The surface that the binder covers on its target, a phage protein, is built from strands, helices and loops, and combines a patch of aromatic and aliphatic side chains with a number of charged ones. The binder is a helical minibinder of 92 residues.

Target sequence, possibly a single domain of the protein: MRDYRVPKAVGGFNPQKLYTEILKSESTERWYVQKQEDKTLISNGRALYIVPGRFPLADGFIEEESLNRVVPKWEDGVYCVDTKSEMALSNKTVAKVFRKGEEDFYFNRDFFKYFADDTFEYRMPDRGDTLYVAYQGKLIALIWAIRVSK

Starting binder sequence: SSKFTIDLADDLLKSDTSAKEIEDILKGMSKDQVLDLVKSVIASPDSGTSRAFMVMIIIRGYIRSRGDEGMVEAFKRIIRESGDENFDFLAN

Modelled complex:
Amino acid sequence: MRDYRVPKAVGGFNPQKLYTEILKSESTERWYVQKQEDKTLISNGRALYIVPGRFPLADGFIEEESLNRVVPKWEDGVYCVDTKSEMALSNKTVAKVFRKGEEDFYFNRDFFKYFADDTFEYRMPDRGDTLYVAYQGKLIALIWAIRVSK
Amino acid sequence: SSKFTIDLADDLLKSDTSAKEIEDILKGMSKDQVLDLVKSVIASPDSGTSRAFMVMIIIRGYIRSRGDEGMVEAFKRIIRESGDENFDFLAN
């Protein structure tokens, strides 16, 4: 089926926005996709999104049957706090700042633009800096931290 | 592992370098350097999730860009020799 009727909000996402942006970036990104029974995993190597249900595939998507194997369990993470602060890292990159314990971690704000305007929960691994994003108790995204110089 | 691949592994794990950009970097590396890079990512003090994802991207990007089936077994050997279950799925 090539009819891309995508709901306006699904499982914490604006999936139409995510799909449109992926199509626009197809020539500049490598999009890995794994279809599962009730969800679709999508990643460009910097963020991974877990979209409920079917997500329309494009010709440039790369099927990766092991993508789910890099997805952690939500319950293994420790809660972290969205500080609501942002930091300009360069002319092109603004980072959102999250805090785990007494340490700050930085994530490209652009990776958050596909989420619905709603409330989310955040965790990170005990050892590490991958941001786990959950909506209504379900893991929906992984976002990898970026280094602030020094 | 060489200092070059140790530093590159750290940079890849902590930067905004996309899967496509990694693929382009790999094109400029020798086979031995790519193997060394995978070893360096595995040995990194980062989370199992981050290391496993980066190793997957490197291996898939290399095979996709080079089509070198002889390297598949070399990657699997490195994975098995690591003894780290985070990477077991890549050795199958």

In the starting model, binder helix 4 lies across target Y32, G45, L67, V70 and W144, while helices 1 and 2 form salt bridges with target R147 and R30, respectively. All structures and binding effects described here are computed, not measured. Each candidate is compared with the parent sequence, the best design up to that point, and replacements always refer to the binder.

## Candidate 1: F53Y

F53, in binder helix 4, rests against target G45, V70 and W144. When F53Y is modeled, the complex is greatly destabilized. Tyrosine keeps these contacts and adds hydrogen bonds to target S43 and the G45 backbone, which perhaps fail to repay the cost of burying a hydroxyl group.

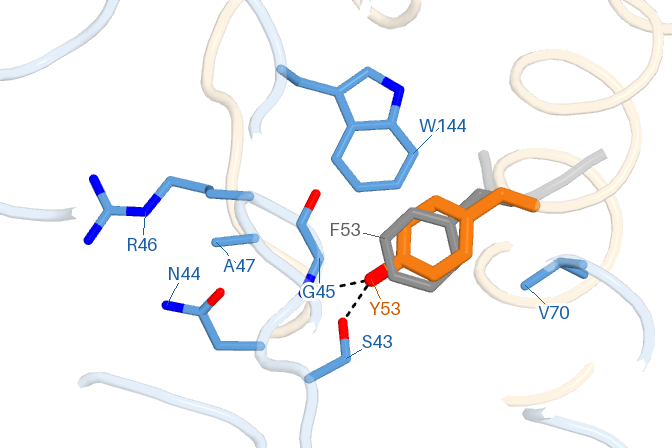
F53Y beside target S43, G45, V70 and W144, with the old side chain gray, the new one orange and target residues blue. Each close-up shows one of several predicted models, with close polar atoms joined by dashes; the text follows the consensus of the predictions, so the two can differ.

## Candidate 2: D10E, F53Y, I57Y

F53Y is joined by replacements of D10, salt-bridged to target R147, and I57, which touches target Y32 and G45. We would expect much weaker binding than the parent's. No reliable pose emerges, and F53Y alone could account for the loss.

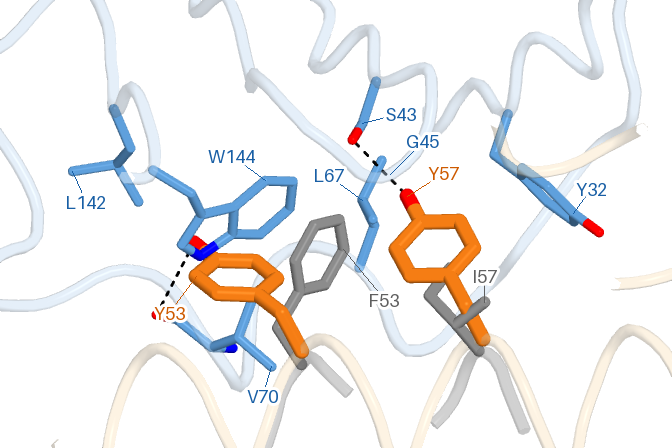
F53Y and I57Y near target Y32, G45, V70 and W144.

## Candidate 3: E23Q, F53I, F89Q

Besides F53, this candidate alters E23 in helix 2, paired with target R30, and F89 in helix 6, which covers target S66, R69 and V70. For binding, the combination is predicted to be highly detrimental. The binder cannot be placed with confidence, leaving each replacement's share unknown.

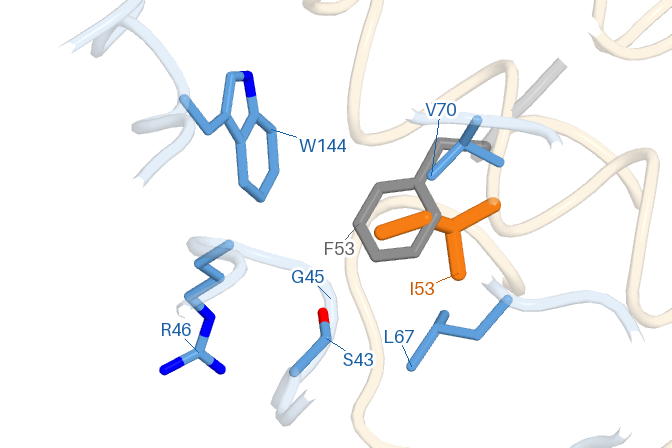
F53I near target G45, L67, V70 and W144.

## Candidate 4: F53K, R64K

Lysine replaces both F53, on the hydrophobic patch, and R64, which touches target I62 near the like-charged target R30. The result is a large loss of predicted affinity. There is no dependable structure, but burying a charge at position 53 is a plausible cause.

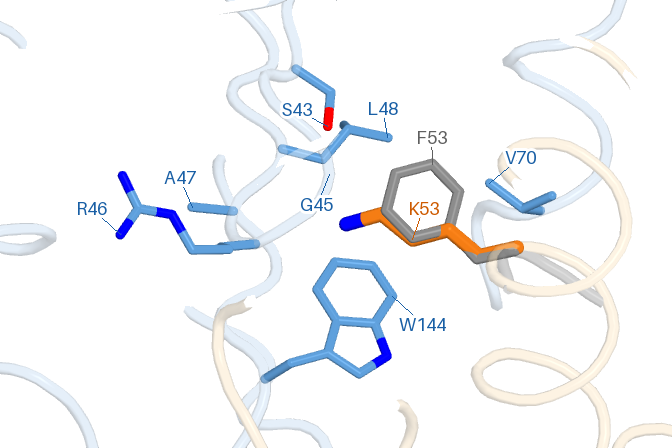
F53K laid onto the parent's pose, near target G45, V70 and W144.

## Candidate 5: F53K

Here lysine alone replaces the ring that meets target G45, V70 and W144. The modeled complex is severely destabilized, and its pose is again uncertain. F53K thus suffices for a large loss, probably because this nonpolar site cannot compensate a charge.

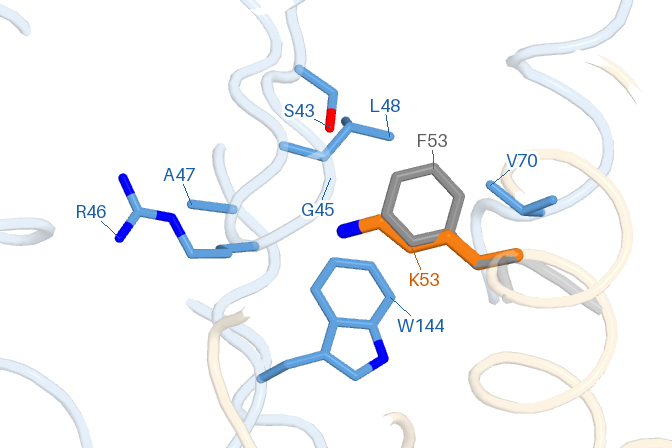
F53K superimposed on the parent's pose, beside target S43, V70 and W144.

## Candidate 6: F53I

Isoleucine offers the same target patch an aliphatic side chain in place of F53. Binding is expected to be far weaker than the parent's. I53 reaches target V70 and W144 but loses G45, while binder A52 gains contact with V70. Hydrophobicity seems insufficient, and the β-branched shape may fit poorly.

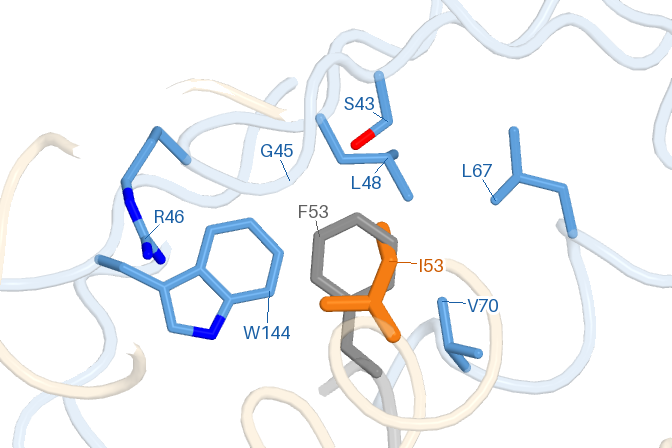
F53I among target G45, L48, V70 and W144.

## Candidate 7: F53L, E81A

Leucine takes the place of F53 on the patch, and alanine that of E81, a helix 5 residue with no persistent target contact. The pair is predicted to benefit binding and enters the parent sequence. L53 retains target G45, V70 and W144, and binder T49 and A52 settle against W144 and V70, respectively. Leucine may fit more easily than a rigid ring or a β-branched chain, although its effect is not separated from that of E81A.

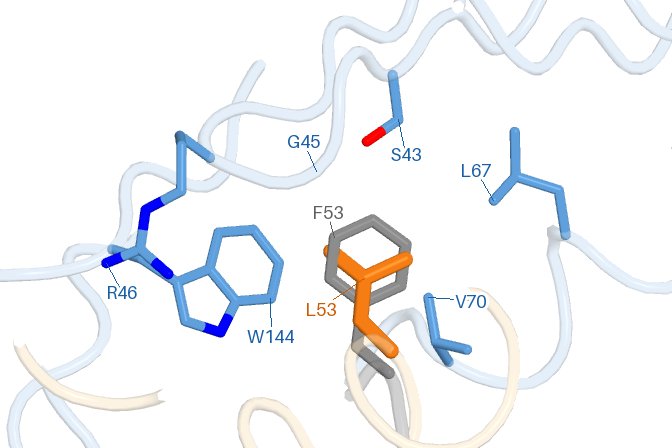
F53L with target G45, V70 and W144.

## Candidate 8: S50A

In the parent, S50 of helix 4 forms a hydrogen bond with target W144. S50A brings a gain in predicted affinity and is carried forward. Alanine lies against the tryptophan, suggesting that a small nonpolar group serves better here than a hydroxyl that must shed water.

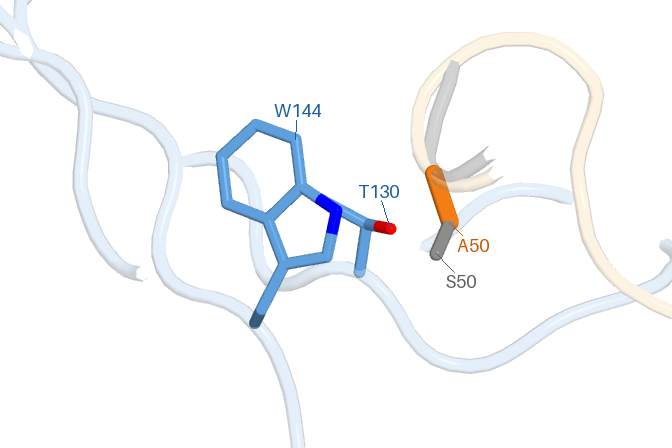
S50A beside target T130 and W144.

## Candidate 9: G70A

G70, in binder helix 5, has no lasting contact with the target. When G70A is modeled, the complex is essentially unaffected, and the parent is retained. Alanine likewise stays out of the interface.

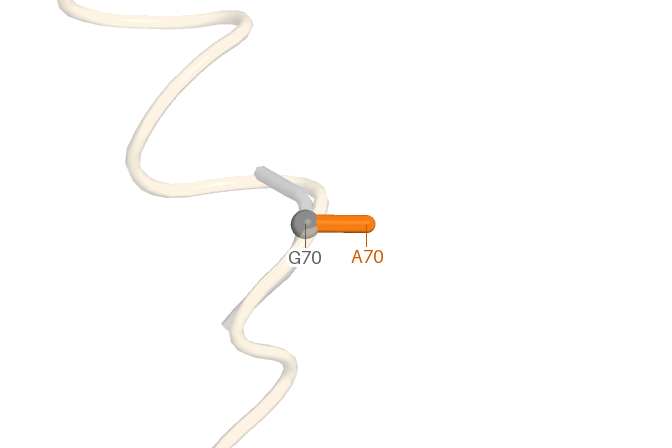
G70A, with no target residue close enough to draw.

## Candidate 10: L13Q

L13, in binder helix 1, only grazes target R46 and A145. We would expect L13Q to bind on par with the parent, which stays in place. Q13 makes a backbone hydrogen bond with target R46, apparently of little net value at this peripheral site.

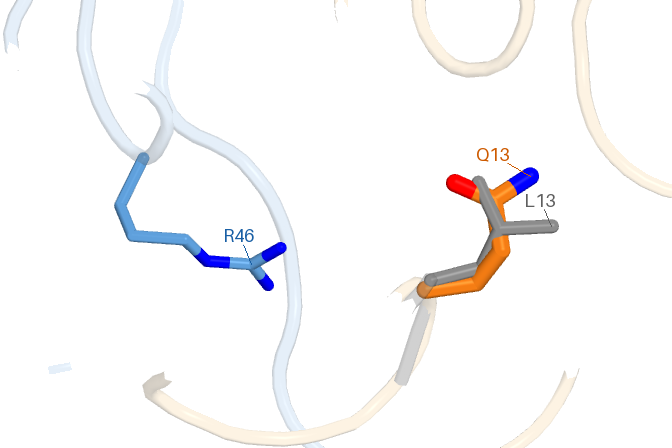
L13Q beside target R46.

## Candidate 11: T17K, S47K

Both replacements fall in binder loops, where T17 brushes target R46 and S47 touches target P125 and hydrogen-bonds to T130. The pair is predicted to be detrimental to binding. K17 gains a backbone hydrogen bond with target R46, but K47 disengages, and binder D16 and T49 lose their packing with target N108 and W144, respectively. These losses may explain the result, though neither lysine is tested alone.

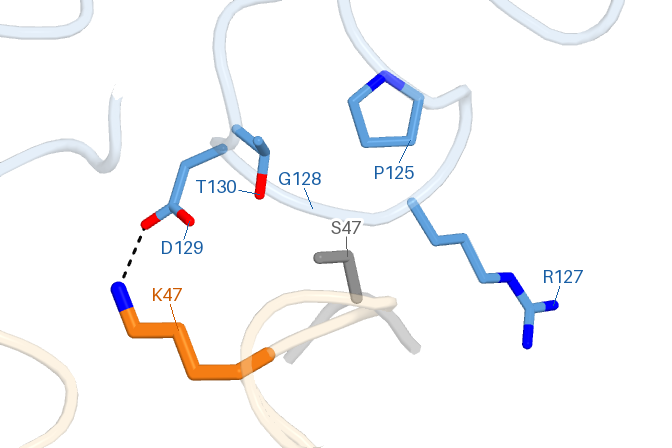
S47K near target P125, R127 and T130.

## Candidate 12: E23Y, G61L, F89D

Binder E23 pairs with target R30, G61 lies at the edge of target Y32, and F89 covers target S66, R69 and V70. Predicted affinity falls sharply when all three are replaced. No trustworthy pose is obtained, so a broken salt bridge, crowding and lost aromatic packing all remain possible causes.

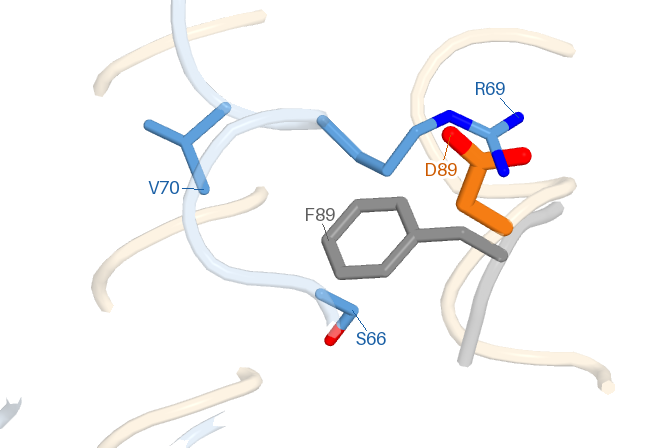
F89D laid onto the parent's pose, near target S66, R69 and V70.

## Candidate 13: E23F, A52S

This candidate changes E23, the partner of target R30, and A52, which rests on target V70. In the model, the complex is strongly destabilized. F23 lies against target R30 and I62 without a salt bridge, S52 scarcely reaches V70, and binder K20 leaves target T28 and E29. New packing by binder T49 and I57 apparently cannot compensate, and either replacement could be responsible.

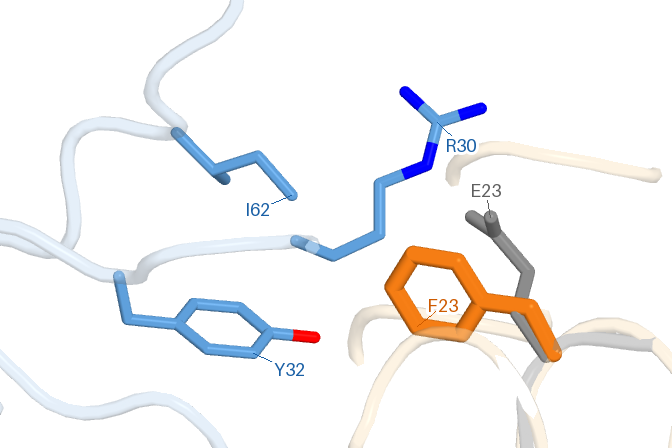
E23F with target R30, Y32 and I62.

## Candidate 14: T49I, R64K

Binder loop residue T49 contacts target W144, and R64 sits by target I62 and R30. For this variant we would expect far weaker binding than the parent's. The pose is too uncertain for contacts to explain why.

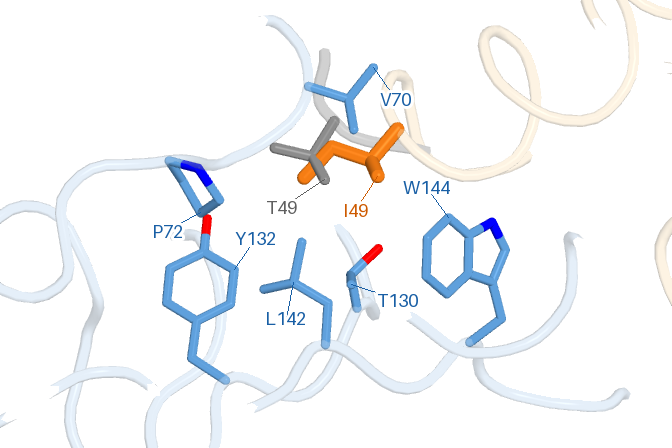
T49I near target V70, P72, T130 and W144.

## Candidate 15: L13G, A19V

The peripheral L13 is replaced along with A19 of helix 2, which touches target Y32 and shares a backbone hydrogen bond with target N44. The computed effect on binding is detrimental. V19 meets target R30, Y32 and N44 but loses that bond, and binder D16 loses its packing with target N108 and I146. Valine may displace the backbone, or glycine may loosen helix 1.

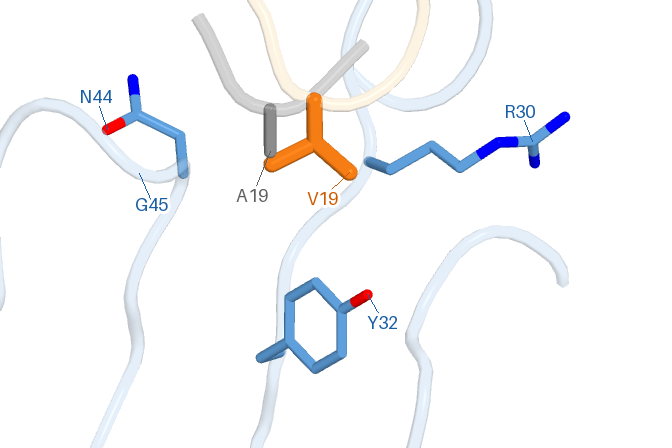
A19V beside target R30, Y32 and N44.

## Candidate 16: A50M

Binder A50 presents its methyl group to target W144. A50M gives a loss of predicted affinity. Methionine touches the same tryptophan and finds no further partner, which suggests limited room at this position.

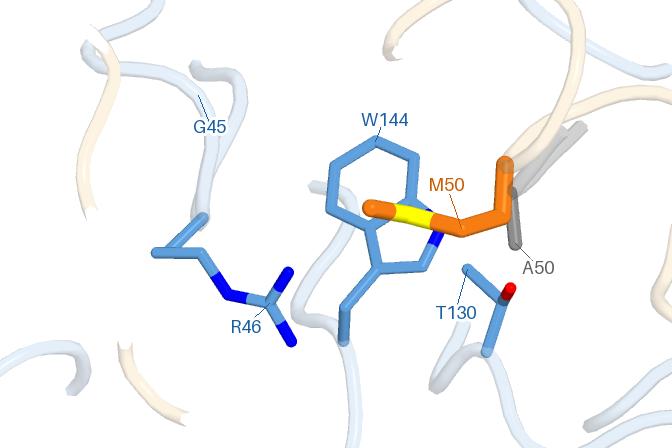
A50M near target G45, T130 and W144.

## Candidate 17: Y62H, G70A, V72E

Y62 in binder helix 4 and G70 and V72 in helix 5 all lack stable target contacts. When the replacements are modeled together, the complex is stabilized, and this becomes the parent sequence. None of the new residues engages the target, but the pose shifts. Binder D16 gains a salt bridge and backbone hydrogen bond with target R46 and contact with W144, while binder L12, K14 and S15 lose backbone hydrogen bonds. The benefit is presumably indirect, perhaps through altered helix packing. G70A was neutral alone, so Y62H, V72E or the combination is implicated.

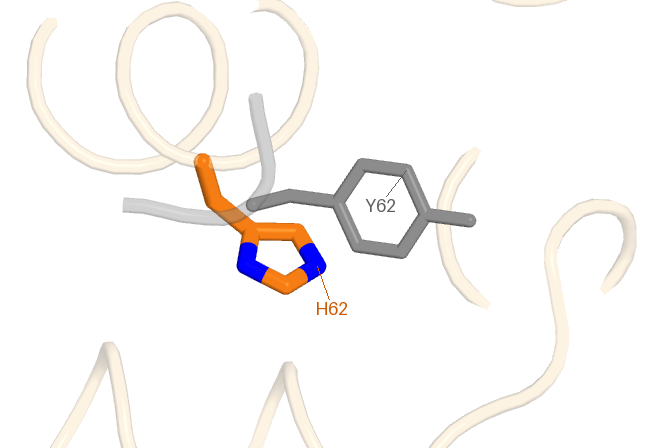
Y62H, with no target residue near enough to show.

## Candidate 18: D16E, A19L, K20R

Binder D16 engages target R46 and W144 to I146, A19 meets target Y32 and N44, and K20 lies along target T28 to R30. We would expect binding on par with the parent, which is kept. E16 preserves the salt bridge and reaches target F111, L19 adds target R30 and W31, and R20 hydrogen-bonds to the target backbone at S27 and T28. Lost backbone bonds to target A145 and R147 may offset these gains.

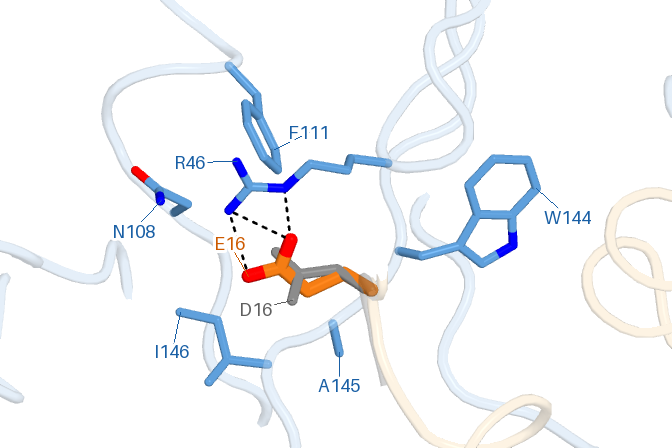
D16E with target R46, F111, W144 and A145.

## What the target asks of a binder

The best design overall is candidate 17, which carries S50A, F53L, Y62H, G70A, V72E and E81A. It is predicted to bind far better than the starting design, with a confidently modeled interface.

Final binder sequence: SSKFTIDLADDLLKSDTSAKEIEDILKGMSKDQVLDLVKSVIASPDSGTARALMVMIIIRGHIRSRGDEAMEEAFKRIIRASGDENFDFLAN

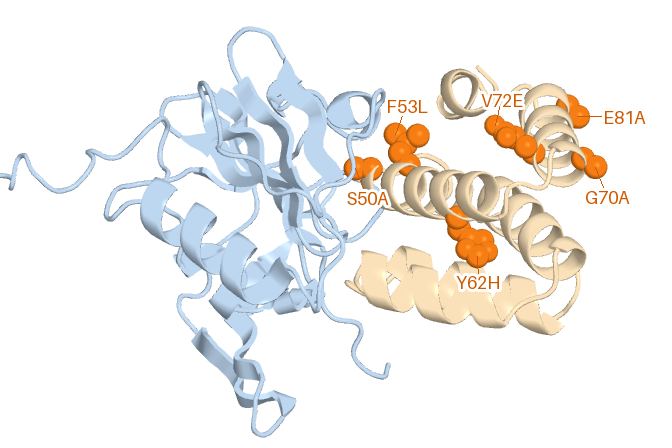
The final complex, with the target pale blue, the binder pale orange and side chains that differ from the start as orange spheres.

The predictions favor a nonpolar face on binder helix 4. In the final pose, M54 spans target Y32, S43, G45, L67, V70 and W144, flanked by binder L53 on V70, I58 on Y32 and R51 on W144. Binder F89 covers target S66 and R69. Around this core, charges are complementary: binder D10 and D11 pair with target R147, D16 with R46, E23 with R30 and D46 with R127, while binder R60 and R64 meet the acidic stretch at target E64 and E65.

Among the side chains tried, the predictions favor leucine at binder position 53 and alanine at 50, although both were compared before the pose shifted. They disfavor tyrosine, lysine or isoleucine at 53 and methionine at 50. More tentatively, since the evidence comes from combined replacements, they favor keeping an acid at 23, small residues at 47, 49 and 52, an aromatic ring at 89, and the backbone hydrogen bond between position 19 and target N44.